Designing a helical minibinder for a Roseovarius DUF6455 domain-containing protein

The site on this target, a DUF6455 domain-containing protein from Roseovarius, mixes aromatic and aliphatic side chains with charged and polar ones on a mostly helical surface. A binder has to cover the greasy parts without burying polar groups that lack a partner. All structures and binding effects described here are computed, not measured.

Target sequence: MPPLGDMRRHYWLVLDMARLAGVDLVAAFRDGRIDNKSWAAMVASCRMCGDVEACKDCLQDRSVGGEPPSGCRNRAKFTWLREEQKATIS

Starting binder, 90 residues: GPEEEKAKLAEEIAGLKLRIASLGRHTKAAVKNKDKAAMKETLANLKFSRELLKAYIKDLKDSDNEEAKEILRSLSRDVNSYIKRIEKAA

In the starting model, binder helix 1 lies against the target's Trp12, Phe29 and Trp39, while helix 2 covers its Met7, Tyr11, Ala40 and Val43. Both helices reach target Arg8 and Asn36. Each variant is compared with the parent sequence, meaning the best design up to that point.

Variant 1. K8R/A55S is predicted to leave binding about unchanged. Arginine at binder position 8 keeps the lysine's packing on target Trp12 and salt bridge to Asp16, but sits near the like charge of target Arg19. Binder Ser55, like the alanine before it, only grazes the target. The parent sequence stays.

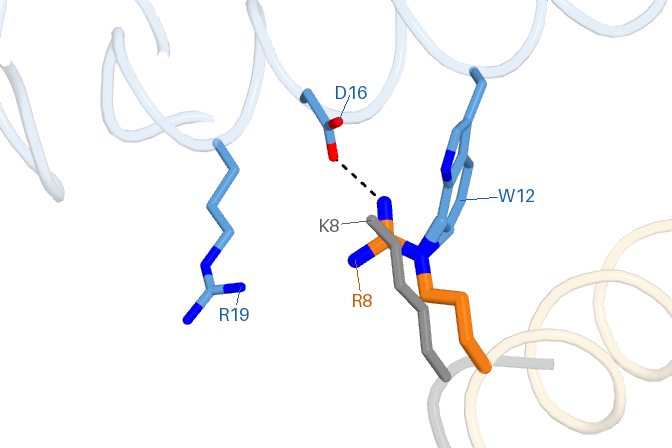
K8R with target Trp12, Asp16 and Arg19; close-ups show the old side chain in gray, the new in orange and target residues in blue. Each close-up shows one of several predicted models, with close polar atoms joined by dashes; some don't hold up in repeat predictions, and the text doesn't count them.

Variant 2. Against the parent sequence, L18Q/D59G ranks lower for predicted binding. Binder Leu18 packs on target Phe29, and Asp59 forms a salt bridge with target Arg8. The variant has no reliable pose. A polar amide against the ring or the loss of the acid could each be responsible, and neither substitution is kept.

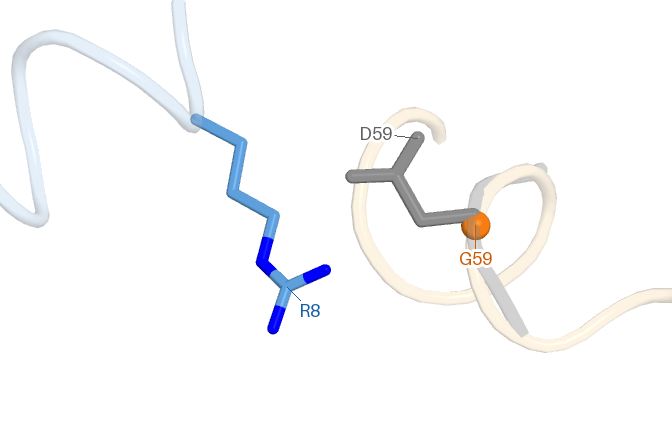
D59G overlaid on the parent pose, with target Arg8.

Variant 3. Y56Q is computed to be unfavorable. The ring of binder Tyr56 packs on target Arg8 and Tyr11, and with glutamine the complex cannot be modelled confidently. A flexible amide probably makes a poor substitute for a flat aromatic face, so tyrosine stays.

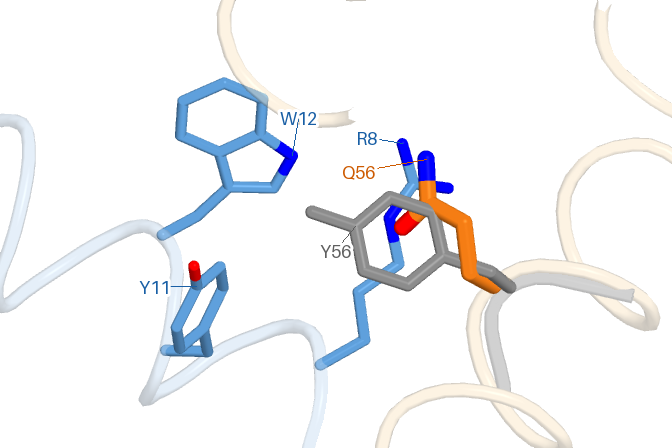
Y56Q overlaid on the parent pose, with target Arg8, Tyr11 and Trp12.

Variant 4. R19L/S49Y strengthens predicted binding. Binder Arg19 packs on target Phe29 and Trp39 and hydrogen-bonds to Asn36; leucine packs on all three, plausibly suiting the aromatic patch better than a charge does. Binder Tyr49 brushes target Asn36, Trp39 and Ala40, where serine makes no steady contact. Elsewhere, the backbone at binder Glu12 and Leu16 gains hydrogen bonds to target Tyr11, while binder Asn45 loosens from Asn36. The credit cannot be divided, and both substitutions enter the parent sequence.

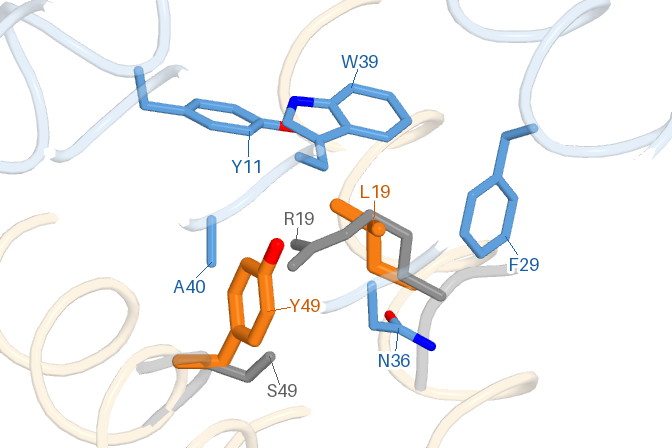
R19L/S49Y with target Tyr11, Phe29, Asn36, Trp39 and Ala40.

Variant 5. L23E/L52F ranks far below the parent sequence for predicted binding. Binder Leu23 rests on target Asn36, and Leu52 fits among target Met7, Arg8 and Tyr11. No dependable pose emerges. The new charge may be poorly accommodated or the ring too bulky, and both are dropped.

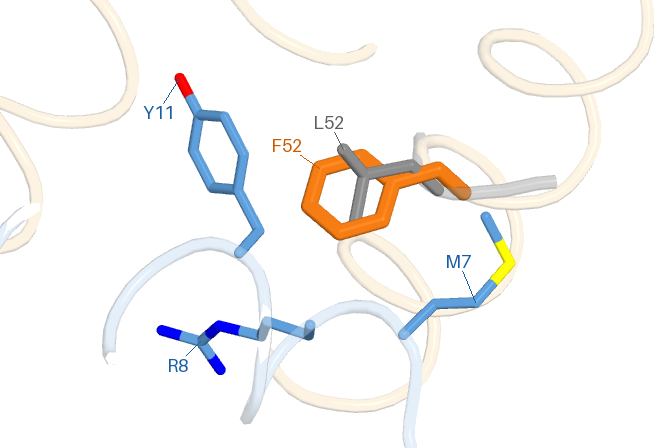
L52F overlaid on the parent pose, with target Met7, Arg8 and Tyr11.

Variant 6. L16A/L52Y is predicted to be strongly unfavorable. Binder Leu16 and Leu52 both pack on target Tyr11, and the variant's placement is uncertain. Shrinking one and enlarging the other may spoil the fit around that ring. Both leucines stay.

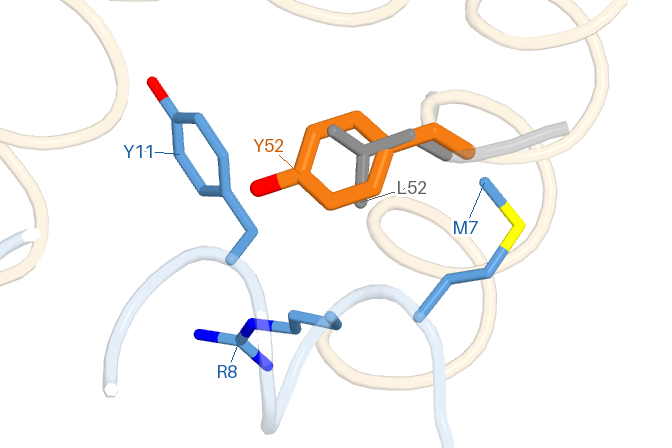
L52Y overlaid on the parent pose, with target Met7, Arg8 and Tyr11.

Variant 7. L16M/L18V greatly weakens predicted binding. The binder's leucines pack on target Tyr11 and Phe29, respectively, and their replacements give no trustworthy pose. Both new residues are hydrophobic, which suggests that shape matters too; valine is also less suited to a helix. The pair is discarded.

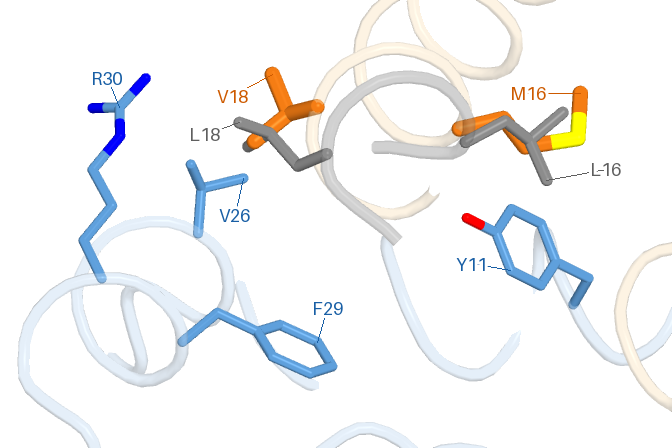
L16M/L18V with target Tyr11, Val26, Phe29 and Arg30.

Variant 8. Compared with the parent sequence, E12F ranks far lower for computed binding. Binder Glu12 forms a salt bridge with target Arg8 and packs on Tyr11, Trp12 and Leu15. Phenylalanine yields no convincing complex, probably because it removes the charge pair and crowds those neighbors. Glutamate stays.

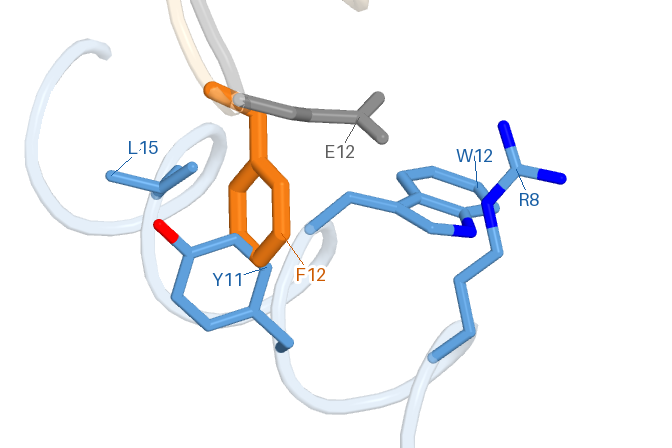
E12F overlaid on the parent pose, with target Arg8, Tyr11, Trp12 and Leu15.

Variant 9. E11R/L16K is modelled as highly unfavorable. Binder Glu11 pairs with target Arg19, which an arginine would be expected to repel, and lysine puts a charge where binder Leu16 packs on target Tyr11. With no settled pose, either explanation is possible. Neither substitution is retained.

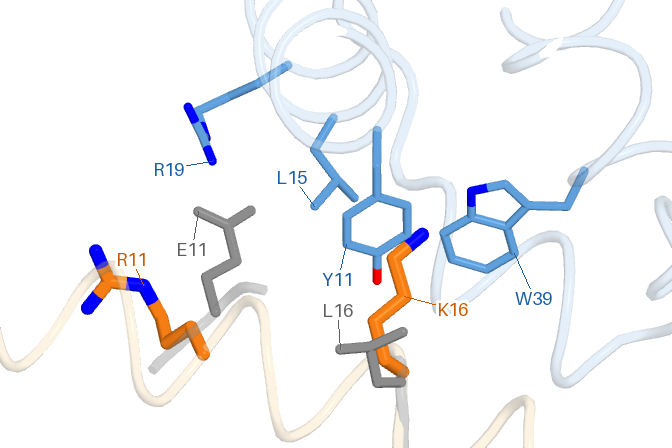
E11R/L16K overlaid on the parent pose, with target Tyr11, Leu15, Arg19 and Trp39.

Variant 10. F48L/L52E sharply weakens predicted binding. Binder Phe48 covers target Met7, Ala40 and Val43, and Leu52 adjoins it on Met7. The variant cannot be placed reliably. It likely gives up too much nonpolar surface, even though target Arg8 is nearby as a possible partner for the acid. The parent sequence stands.

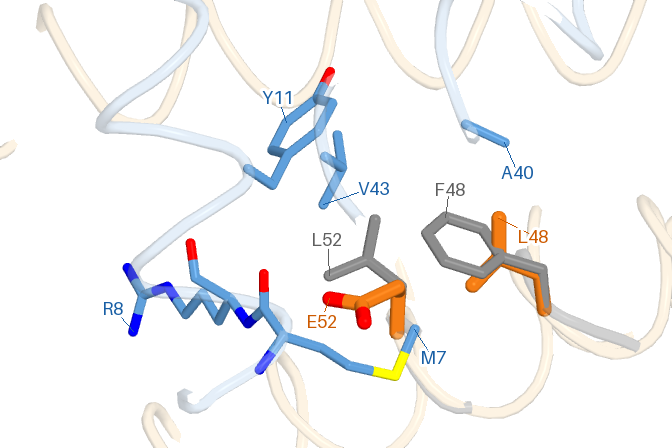
F48L/L52E overlaid on the parent pose, with target Met7, Arg8, Tyr11, Ala40 and Val43.

Variant 11. Y56Q/D59A falls far below the parent sequence in predicted binding. It removes both the binder ring lying on target Arg8 and Tyr11 and an acid paired with Arg8, leaving the pose unresolved. The drop exceeds that of Y56Q alone, hinting that binder Asp59 contributes, though the parent has changed in between. Both are set aside.

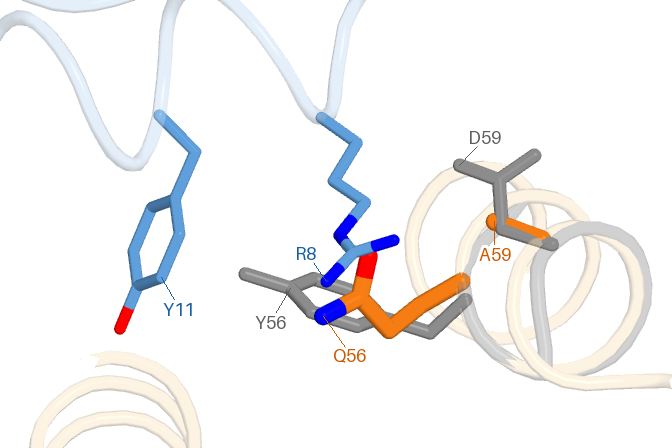
Y56Q/D59A overlaid on the parent pose, with target Arg8 and Tyr11.

Variant 12. N45L/A55S is predicted to be strongly favorable. Binder Asn45 only skims the target, whereas leucine packs on target Asn36 and Lys37, and binder Ser55 adds a hydrogen bond to target Asp6. Target Asn36 also gains hydrogen bonds from binder Tyr49 and the Leu19 backbone, while losing one from Ser22. A55S brings no net gain alongside K8R in variant 1, so leucine may matter more, but neither is tested alone. Both join the parent sequence.

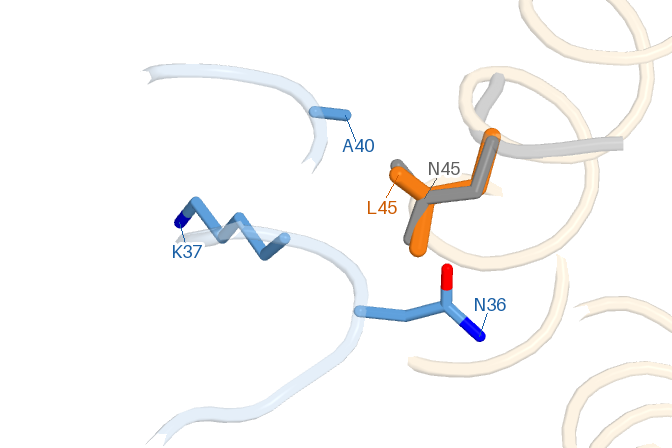
N45L with target Asn36, Lys37 and Ala40.

Variant 13. G15I/F48M greatly weakens modelled binding. Binder Gly15 hardly meets the target, while isoleucine packs on target Leu25, Val26 and Phe29. However, binder Met48 keeps only target Met7 of the phenylalanine's three partners. Binder Glu12 loses its salt bridge to target Arg8 and its hydrogen bond to Tyr11, and binder Ser22 leaves target Phe29. The added bulk may wedge helix 1 out of position, although the two effects cannot be separated. Neither substitution is kept.

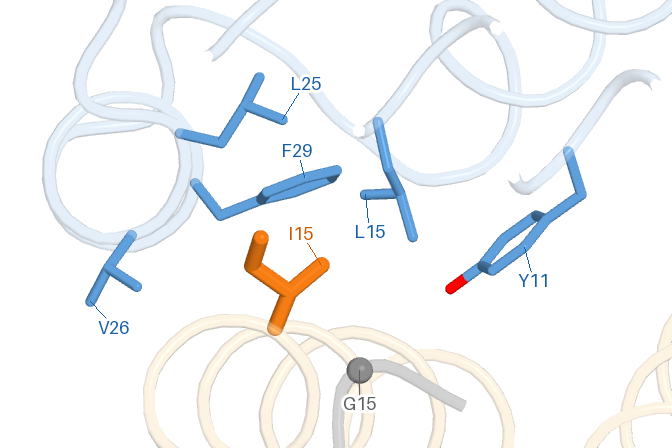
G15I with target Tyr11, Leu15, Leu25, Val26 and Phe29.

Variant 14. Relative to the parent sequence, F48N ranks far lower for predicted binding. Binder Phe48 spans target Met7, Ala40 and Val43, and asparagine gives no credible pose. A small polar amide presumably cannot cover this nonpolar patch, so phenylalanine stays.

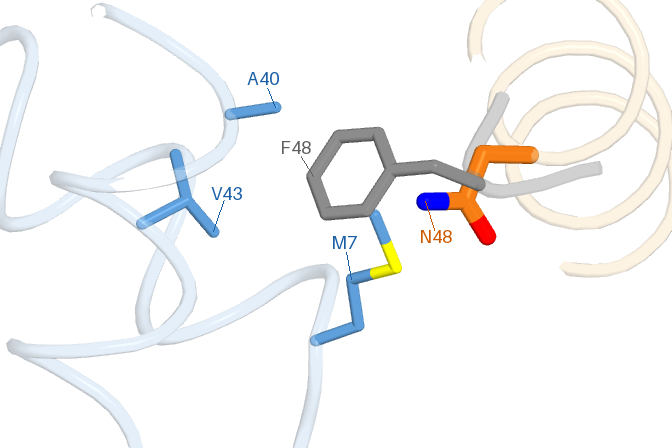
F48N with target Met7, Ala40 and Val43.

Variant 15. L45Y/L52Y is computed to be very unfavorable. Tyrosines replace the binder leucines that pack on target Asn36 and Lys37 and on Met7, Arg8 and Tyr11, and the pose becomes uncertain. Every variant with a ring at binder position 52 so far fares badly, suggesting limited room, though each carries a second substitution. The leucines remain.

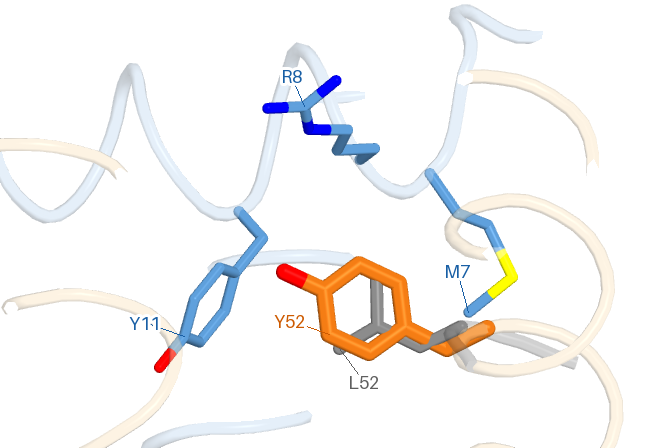
L52Y overlaid on the parent pose, with target Met7, Arg8 and Tyr11.

Variant 16. Y56F strengthens predicted binding. Binder Phe56 packs on target Arg8 and Tyr11 just as tyrosine does. Binder Ser55 gains a hydrogen bond to the backbone of target Arg8, while binder Lys8 comes near that arginine's like charge. Together with Y56Q, this suggests that the ring matters and the hydroxyl is dispensable, though the contacts do not fully explain the gain. Y56F is carried forward.

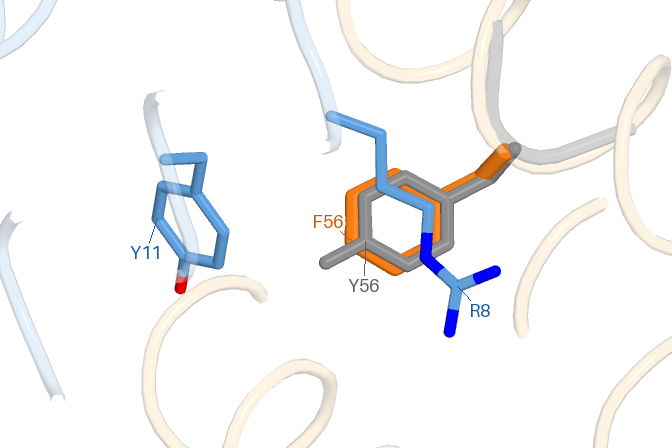
Y56F with target Arg8 and Tyr11.

Variant 17. E11L/E12I ranks far behind the parent sequence for predicted binding. Binder Glu11 and Glu12 form salt bridges with target Arg19 and Arg8, respectively, and both pack on target Trp12. The variant has no reliable pose. Aliphatic side chains could offer packing but cannot pair with the arginines, which may explain the loss. Both acids stay.

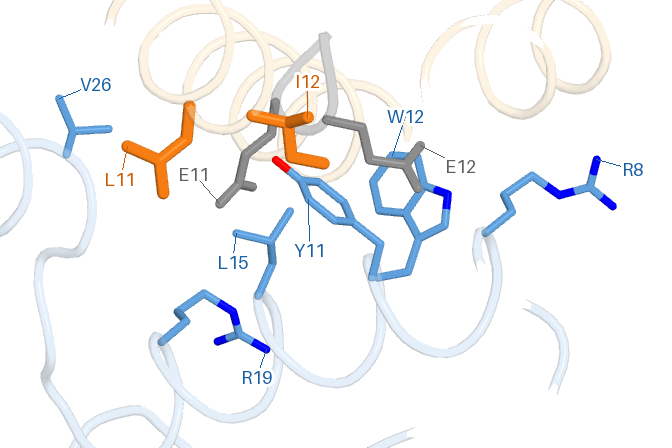
E11L/E12I with target Arg8, Tyr11, Trp12, Leu15, Arg19 and Val26.

Variant 18. K8L/F48Y is predicted to be strongly unfavorable. Binder Lys8 packs on target Trp12, and leucine would remove its like-charge approach to target Arg8, yet no confident complex results. The added hydroxyl at binder position 48 may fit poorly against target Met7, Ala40 and Val43, but it is not tested alone. The parent sequence is unchanged.

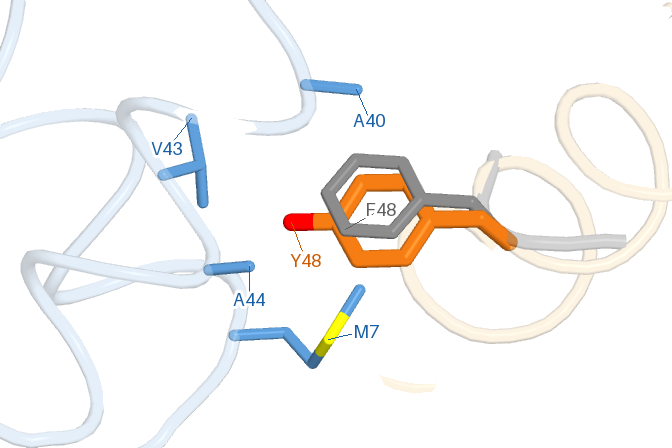
F48Y overlaid on the parent pose, with target Met7, Ala40, Val43 and Ala44.

The best design overall is variant 16, which carries R19L/N45L/S49Y/A55S/Y56F. Its modelled interface is confident, and its predicted binding is far better than that of the starting binder.

Final sequence: GPEEEKAKLAEEIAGLKLLIASLGRHTKAAVKNKDKAAMKETLALLKFYRELLKSFIKDLKDSDNEEAKEILRSLSRDVNSYIKRIEKAA

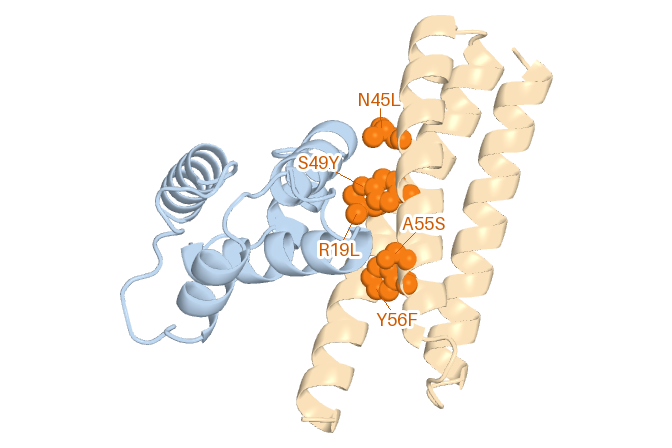
The final complex, with the target in pale blue, the binder in pale orange and side chains that differ from the start as orange spheres.

Against this target, the predictions favor closely fitted nonpolar side chains flanked by acids. On binder helix 2, they favor phenylalanine at 48 over target Met7, Ala40 and Val43, and leucine at 52 with phenylalanine at 56 against target Arg8 and Tyr11. Binder Leu45 and Tyr49 engage target Asn36, and Ser55 hydrogen-bonds to target Asp6. On helix 1, the favored design has Leu16 on target Tyr11, and Leu18 and Leu19 on target Phe29. Binder Glu12 and Asp59 pair with target Arg8, and Glu11 with target Arg19.

The clearest things to avoid, according to the predictions, are a polar amide at binder position 48 or 56 and a ring in place of Glu12. Paired substitutions also argue, less directly, against rings or an acid at 52, bulk at 15, replacing Leu16 or Leu18, and removing the acids at 11 and 59.